# Antibody Fv design against 4a-hydroxytetrahydrobiopterin dehydratase

The target was 4a-hydroxytetrahydrobiopterin dehydratase from Aliicoccus persicus.

Target sequence: MSVMEQVKKLEDKDWVLKNDDLIVKKFTFENHLDGANFAKKVSVYAEAVIHHPEIRIGYKEVTVGWRTYSEDGLTEKDVAGAKATDRLFKVMF

Starting Fv, with heavy (HC) and light (LC) chains each numbered sequentially: VH: EVQLVESGGGLVQPGGSLRLSCAASGFTLINYLIHWVRQAPGKGLEWVASILPFVDLTYYADSVKGRFTISADTSKNTAYLQMNSLRAEDTAVYYCARAKKKYTSAYGFAYWGQGTLVTVSS VL: DIQMTQSPSSLSASVGDRVTITCRASQSINNYLAWYQQKPGKAPKLLIYSASSLQSGVPSRFSGSRSGTDFTLTISSLQPEDFATYYCQQLDNLPLTFGEGTKVEIK

Predicted complex (target, then binder):
């Protein structure tokens, strides 16, 4: 299955494709600290796989964006990152 | 002092099962990538599996995927390798190793146990 | 999978010699490369991480360098205790592959 076919399946999970090279999802929380703790979990995953997302922590929300800067477009690492992000959210909350 | 102690090796027939343990001391297991690395007699090192309990991350070499399961019991500070459907080519000394830094293996495997021998033979 | 081509497979050298061992990665791994020493019957020991950083407690005669995807371990003056097998390992991407090893024998 191609990367773009996998991205289409991620869109069913509320991931949004932007400019064919970034997939982004916003997560909401009952309190701000839950968002910060989620961002930490995502960051620990990123360190483990040596592939890092953009993470924005707003009040009771976190936006996570996966892309591969060294490539023209998305890679398997971005798809894996998005899936791990969803799994971490599900396990934590 | 960081220590890793493997146990559970032995002689097993092809198709059999064995569970290896890696008892950790001197650090909190949940925060580190723990790896199993094996070495067949007279051969080089082969990475087998990894776990990072903090984010429930596990990985396997293709040669063992579907047959081996890595796990951790953070309350006992111990990692495990469950080996099923064993084959002669799984015969090796099995080492557990800890990454140098928390949450990543990018800086190498800084701590190793002494290894435990697994022999798969008729 | 990233292949790590290590050379030579074995070498013999005298005490005091400068010894060079190389590894080539099949694709870019940045500086995510480690070198290990393994003596017979013992676990591997980390020597170098991040291609060129010396692990604590490792003698300064050991050094590592990188040129693109080519990595070099150098022992500036070989000592009798350096008789061992040396492995490189890439840590950039799974699977975390090792080189085939270089056996260093003292004449």
């Amino acid at each position: 299955m191609s990367v773009m076919e996998q991205v289409k399946k991620l869109e069913d999970k509320d991931w949004v494709l932007k400019n064919d090279d970034l997939i982004v999802k916003k997560f909401t929380f009952e309190n701000h600290l839950d968002g910060a703790n989620f961002a930490k979990k995502v960051s620990v995953y990123a360190e483990a796989v040596i592939h890092h997302p953009e993470i924005r922590i707003g009040y009771k929300e976190v936006t996570v964006g996966w892309r591969t800067y060294s490539e023209d477009g998305l890679t398997e690492k971005d798809v894996a990152g998005a899936k791990a992000t969803d799994r971490l959210f599900k396990v934590m909350f | 002092e960081v220590q890793l102690v493997e146990s559970g090796g032995g002689l097993v027939q092809p198709g059999g099962s064995l569970r290896l343990s890696c008892a950790a001391s001197g650090f909190t297991l949940i925060n580190y990538l723990i790896h199993w690395v094996r070495q067949a007699p007279g051969k080089g090192l082969e990475w087998v599996a990894s776990i990072l309990p903090f984010v429930d991350l596990t990985y396997y070499a293709d040669s063992v995927k579907g047959r081996f399961t890595i796990s951790a019991d953070t309350s006992k500070n111990t990692a495990y390798l469950q080996m099923n459907s064993l084959r002669a080519e799984d015969t090796a000394v099995y080492y557990c190793a800890r990454a140098k830094k928390k949450y990543t293996s990018a800086y190498g495997f800084a701590y190793w146990g002494q290894g435990t021998l697994v022999t798969v033979s008729s | 999978d990233i292949q790590m081509t290590q050379s030579p497979s074995s070498l013999s050298a005298s005490v005091g010699d400068r010894v060079t061992i190389t590894c080539r990665a099949s694709q870019s791994i940045n500086n995510y490369l480690a070198w290990y020493q393994q003596k017979p019957g013992k676990a591997p020991k980390l020597l170098i991480y991040s291609a060129s950083s010396l692990q604590s407690g490792v003698p300064s005669r050991f050094s590592g360098s990188r040129s693109g995807t080519d990595f070099t371990l150098t022992i500036s003056s070989l000592q009798p205790e350096d008789f061992a097998t040396y492995y490189c390992q890439q840590l950039d991407n799974l699977p975390l592959t090792f080189g085939e090893g270089t056996k260093v024998e003292i004449k």

All structures and binding changes were computational predictions, not measurements.

## 1. HC V55->I + LC N93->H

The variant carrying HC V55->I + LC N93->H was predicted to bind more strongly than the starting design and became the incumbent. In CDR-H2, isoleucine kept valine's contacts with target K41, V44 and L88 and the backbone hydrogen bond to target R87, and it also reached target Y45. LC 93 only brushed target K77 before and after, while HC Y59 eased away from target V49. The extra carbon plausibly filled a hydrophobic patch better, but neither mutation was tested alone.

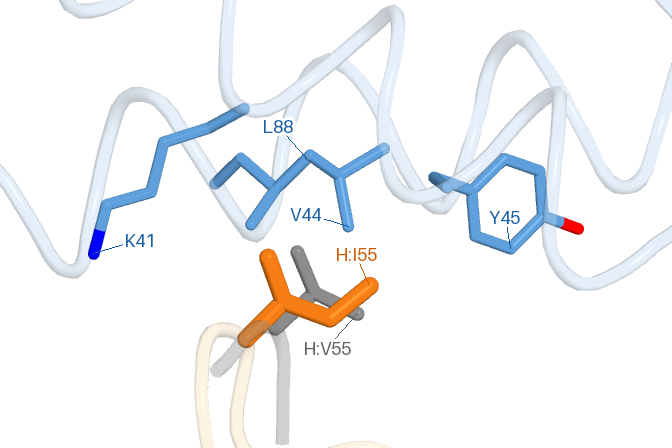
HC V55->I with target K41, V44, Y45 and L88, showing the old side chain in gray, the new in orange and target residues in blue. Only one of the repeated predictions is pictured each time, with dashes for its possible hydrogen bonds; only those that persist from model to model count as bonds in the text.

## 2. HC Y103->W

Set against the incumbent, HC Y103->W was a stronger predicted binder and was carried forward. This CDR-H3 position still lay against target V44 and shared a backbone-to-backbone hydrogen bond with target A48, but now also rested on target E47. The broader indole ring probably covered more of the helix surface.

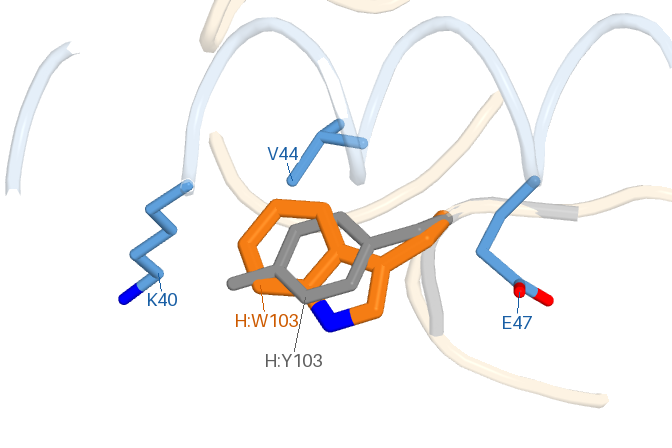
HC Y103->W with target K40, V44 and E47.

## 3. HC D56->E + HC L57->N

HC D56->E + HC L57->N greatly weakened predicted binding and was discarded. HC 56 stayed peripheral, grazing target R87 and now V91. HC 57 traded its packing against target Y45 for a hydrogen bond to target R87, and HC L52 settled against target V44. The new contacts apparently could not replace leucine on an aromatic ring, although the glutamate may have shared the blame.

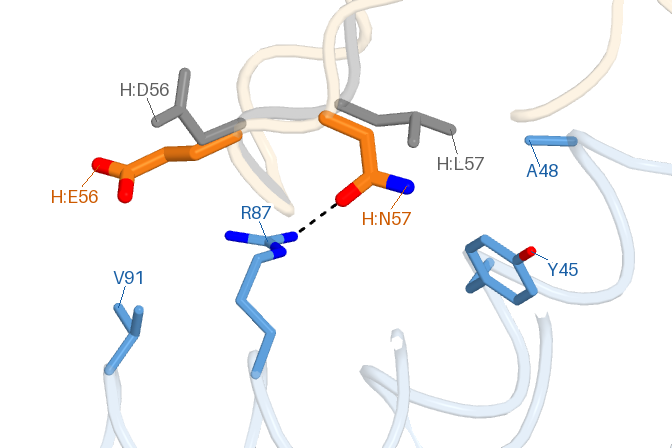
HC D56->E + HC L57->N with target Y45, A48, R87 and V91.

## 4. HC F54->L

Binding was computed for HC F54->L, which hurt it and was not kept. In CDR-H2, phenylalanine had covered target K40, K41 and V44, with a backbone hydrogen bond to K41. Leucine lost both the K40 contact and that bond, suggesting that the site needed the reach of a flat ring as well as hydrophobicity.

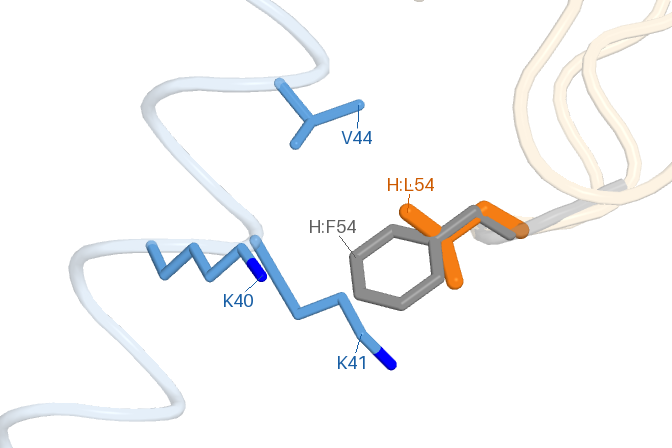
HC F54->L with target K40, K41 and V44.

## 5. HC F54->Y + LC L94->F

With HC F54->Y + LC L94->F, the Fv was predicted to bind more strongly than the incumbent and replaced it. Tyrosine preserved the contacts with target K40, K41 and V44, including the backbone hydrogen bond. In CDR-L3, phenylalanine just reached target A48, whereas leucine had made no lasting contact. These small differences did not reveal which mutation mattered.

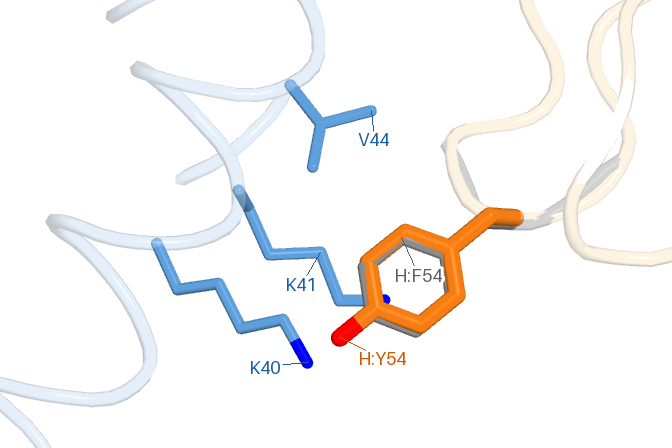
HC F54->Y with target K40, K41 and V44.

## 6. HC L52->F + HC Y59->H

The HC L52->F + HC Y59->H variant was a much weaker predicted binder than the incumbent and was dropped. Phenylalanine pressed against target V44 and A48, which leucine had only skimmed. Histidine lost tyrosine's light contacts with target Y45 and V49, and HC I55 came off target K41. Extra bulk at HC 52 may have displaced CDR-H2, though the two effects were not separated.

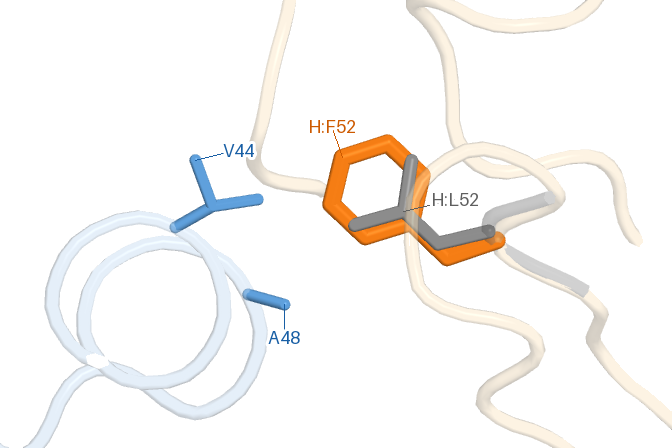
HC L52->F with target V44 and A48.

## 7. HC L33->R

HC L33->R sharply weakened modelled binding, so leucine stayed. This CDR-H1 leucine had sat against target A48, which arginine hardly engaged. The disruption spread to CDR-H3: HC W103 lost its backbone hydrogen bond with target A48, and both it and HC T104 stopped packing against target E47. A long, charged side chain was probably a poor partner for alanine's methyl group.

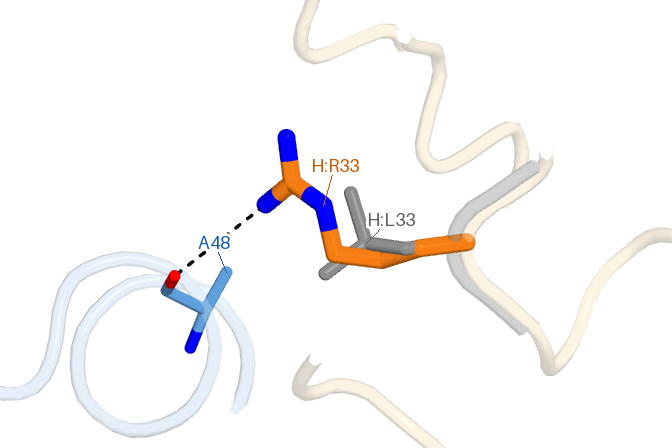
HC L33->R with target A48.

## 8. LC L91->I

This step evaluated LC L91->I, which neither helped nor hurt predicted binding appreciably, and the incumbent stood. Both isomers made only glancing contact with target I50 from CDR-L3. Neighbouring LC D92 gained a salt bridge and a backbone hydrogen bond to target K77, but these brought no evident benefit.

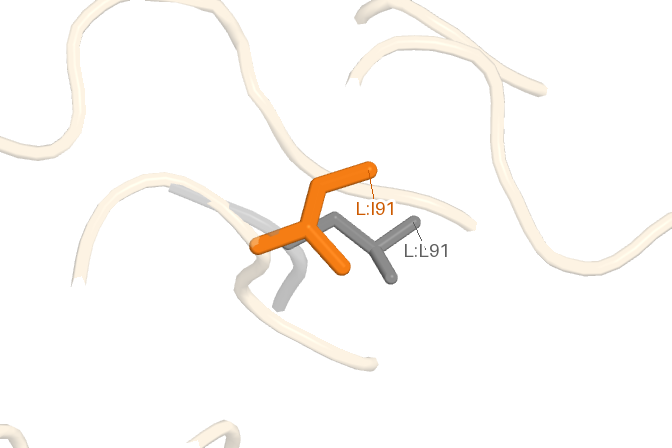
Close-up of LC L91->I.

## 9. HC T104->K + LC Y32->V

The variant with HC T104->K + LC Y32->V was predicted to bind less strongly than the incumbent and was set aside. In CDR-H3, lysine formed a salt bridge with target E47 but gave up threonine's hydrogen bond to that residue's backbone. In CDR-L1, valine scarcely reached target I50, where tyrosine had rested. HC W103 also lost its packing against target E47. The charge pair seemingly did not make up for the combined losses.

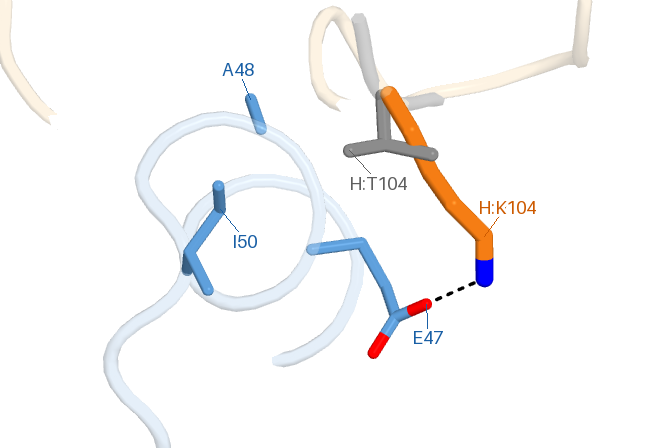
HC T104->K with target E47, A48 and I50.

## 10. LC F94->V

Compared with the incumbent, LC F94->V was a weaker predicted binder and was rejected. Phenylalanine's faint contact with target A48 disappeared with the shorter, branched valine. This suggested that a large side chain was useful at the interface edge, without settling the credit for step 5, where the comparison had been with leucine.

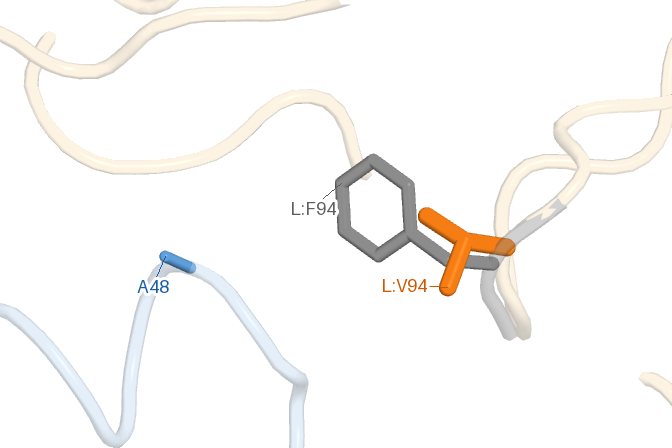
LC F94->V with target A48.

## 11. HC Y54->L + HC I55->F

HC Y54->L + HC I55->F severely weakened predicted binding and was discarded. The Fv could not be placed reliably, so its new contacts were unknown. Leucine at HC 54 had already been unfavorable alone, and phenylalanine may have been too large for isoleucine's place among target K41, V44, Y45 and L88.

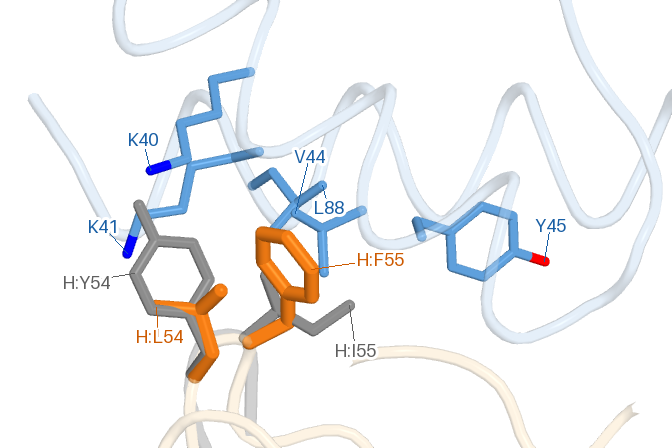
HC Y54->L + HC I55->F laid onto the incumbent's pose, with target K40, K41, V44, Y45 and L88.

## 12. HC Y54->R + HC L57->D

Binding was modelled for HC Y54->R + HC L57->D, which hurt it badly, and neither was kept. No trustworthy binding geometry emerged. Judging from the old contacts, arginine would have brought positive charge near target K40 and K41, while aspartate would have removed hydrophobic cover from target Y45. Either could have been costly.

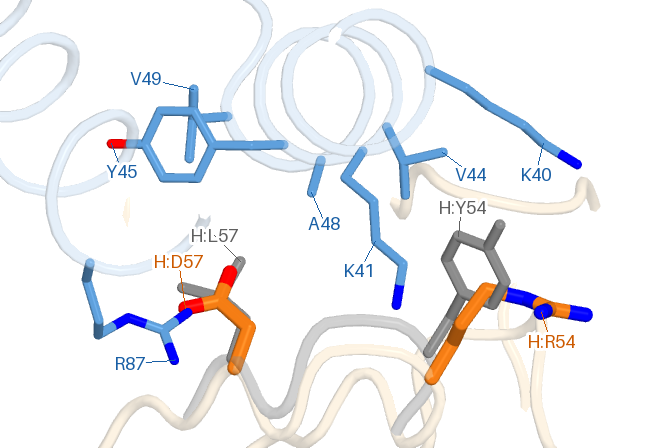
HC Y54->R + HC L57->D laid onto the incumbent's pose, with target residues including K40, K41, V44 and Y45.

## 13. HC L52->K + HC Y54->F

With HC L52->K + HC Y54->F, the Fv was predicted to bind far less strongly, and the incumbent remained. The complex was too uncertain to read contacts from. Phenylalanine at HC 54 had been tolerated earlier, so suspicion fell on lysine, which would have put a charge beside nonpolar target V44 and A48.

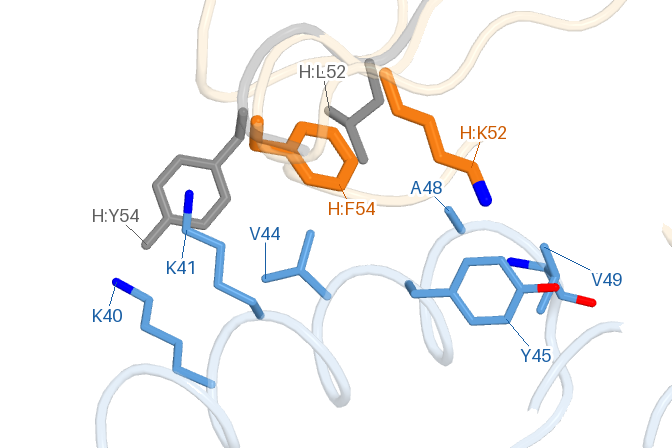
HC L52->K + HC Y54->F laid onto the incumbent's pose, with target residues including K40, K41, V44 and A48.

## 14. HC L33->D

Against the incumbent, HC L33->D was a far weaker predicted binder and was dropped. It had no dependable orientation on the target. Burying a carboxylate against target A48 would probably have cost hydration without supplying a partner. Together with step 7, this suggested that HC 33 tolerated neither charge.

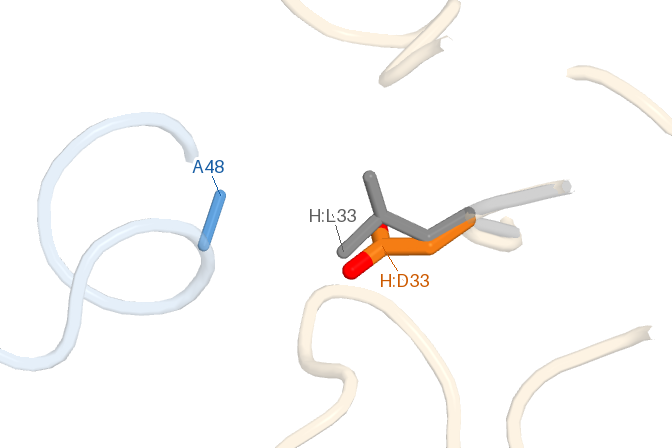
HC L33->D laid onto the incumbent's pose, with target A48.

## 15. HC L33->I + HC A106->L

HC L33->I + HC A106->L greatly reduced predicted binding and was not carried forward. Isoleucine kept only marginal contact with target A48. Leucine in CDR-H3 met target I50 as alanine had, but HC W103 lost its packing against target E47. Both mutations preserved hydrophobicity, so the likely problem was shape: altered branching, added bulk or both.

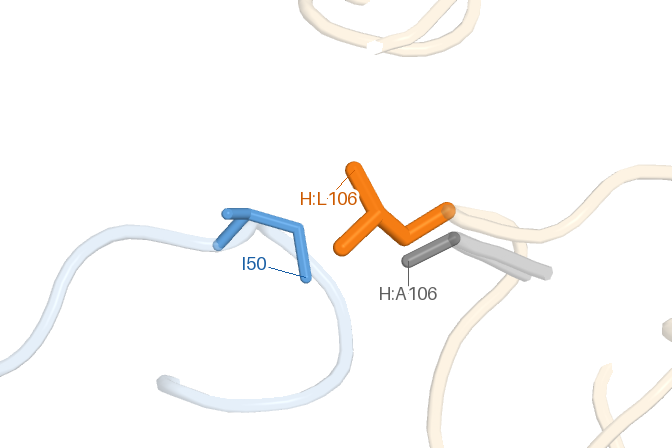
HC A106->L with target I50.

## 16. HC L57->I + LC Y32->E

This step evaluated HC L57->I + LC Y32->E, which hurt predicted binding and was rejected. HC 57 still lay against target Y45 and LC 32 against target I50, while LC D92 gained a backbone hydrogen bond to target K77. The contacts did not explain the decline, though glutamate was plausibly a poorer neighbour than tyrosine for nonpolar I50.

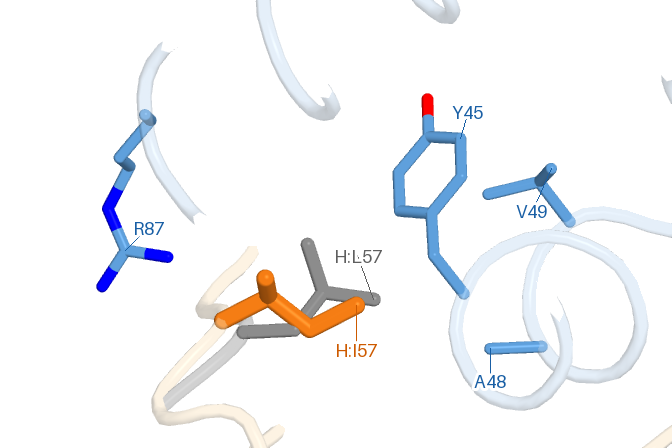
HC L57->I with target Y45, A48, V49 and R87.

## 17. HC Y59->F

The HC Y59->F variant was predicted to bind about as strongly as the incumbent, which was retained. This CDR-H2 tyrosine had brushed target Y45 and V49, and phenylalanine brushed only V49. The hydroxyl appeared to contribute little.

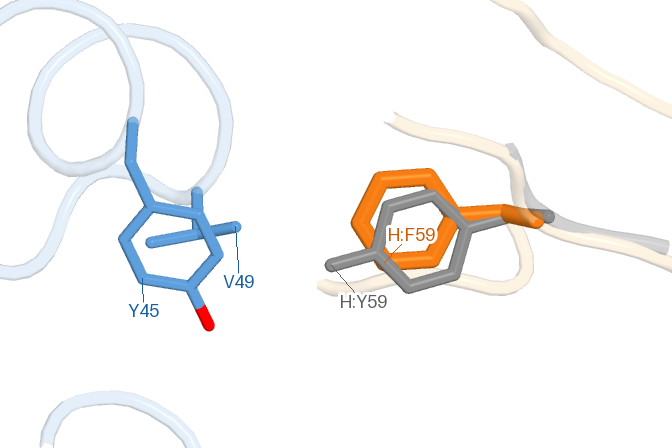
HC Y59->F with target Y45 and V49.

## 18. HC T104->I + HC A106->G

The HC T104->I + HC A106->G variant was a much weaker predicted binder than the incumbent and was discarded. Isoleucine stayed against target E47 but lost the hydrogen bond to its backbone, and glycine hardly reached target I50. HC W103 came off target E47, while HC Y59 gained packing against target V49. Losing threonine's hydroxyl, alanine's methyl or both may have loosened CDR-H3.

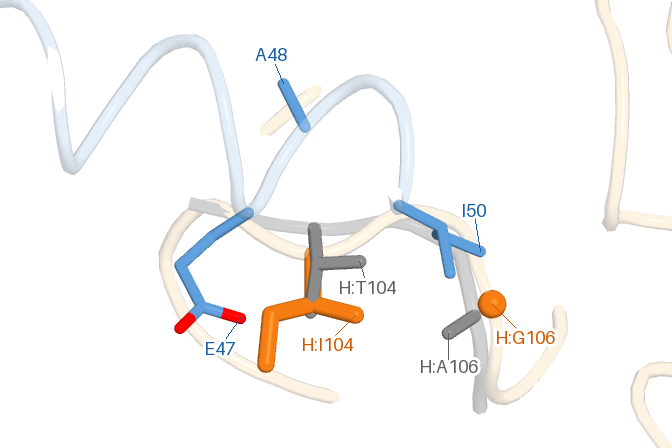
HC T104->I + HC A106->G with target E47, A48 and I50.

## The final design and what the predictions favored

The best design came from step 5 and carried HC F54->Y + HC V55->I + HC Y103->W + LC N93->H + LC L94->F. It was predicted to bind far more strongly than the starting Fv, with a confidently modelled interface.

Final sequence: VH: EVQLVESGGGLVQPGGSLRLSCAASGFTLINYLIHWVRQAPGKGLEWVASILPYIDLTYYADSVKGRFTISADTSKNTAYLQMNSLRAEDTAVYYCARAKKKWTSAYGFAYWGQGTLVTVSS VL: DIQMTQSPSSLSASVGDRVTITCRASQSINNYLAWYQQKPGKAPKLLIYSASSLQSGVPSRFSGSRSGTDFTLTISSLQPEDFATYYCQQLDHFPLTFGEGTKVEIK

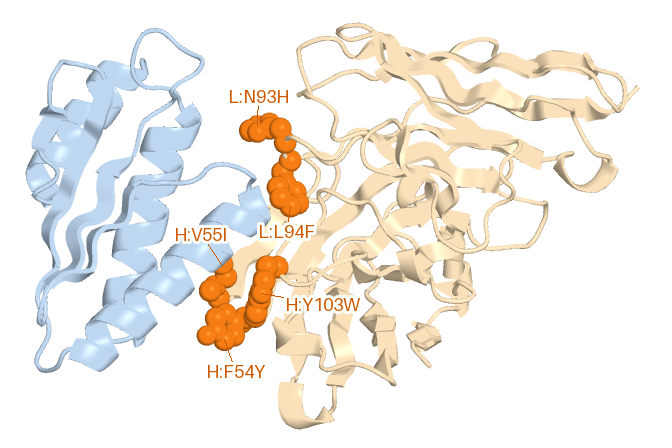
The final complex, with the target in pale blue, the Fv in pale orange and side chains that differ from the start as orange spheres.

The predictions favored close, largely nonpolar coverage of the target's helical surface from K40 to V49 and the adjoining loop residue I50. In CDR-H2, this meant an aromatic ring at HC 54 over target K40, K41 and V44, isoleucine at HC 55 reaching target Y45 and L88, and leucine at HC 57 on target Y45. Around target E47 and A48, it meant leucine at HC 33, tryptophan at HC 103 and a hydrogen-bonding threonine at HC 104, with phenylalanine preferred to valine at LC 94. Target I50 was best matched by a small alanine at HC 106 and an aromatic tyrosine at LC 32. The preferences at HC 55, 57, 104 and 106 and LC 32 rested only on paired mutations.

The clearest things to avoid were charge at HC 33 and loss of the ring at HC 54. Paired mutations also argued against polar residues at HC 57, bulk or charge at HC 52 and resizing HC 106. New salt bridges and hydrogen bonds did not rescue predicted binding when existing packing was lost.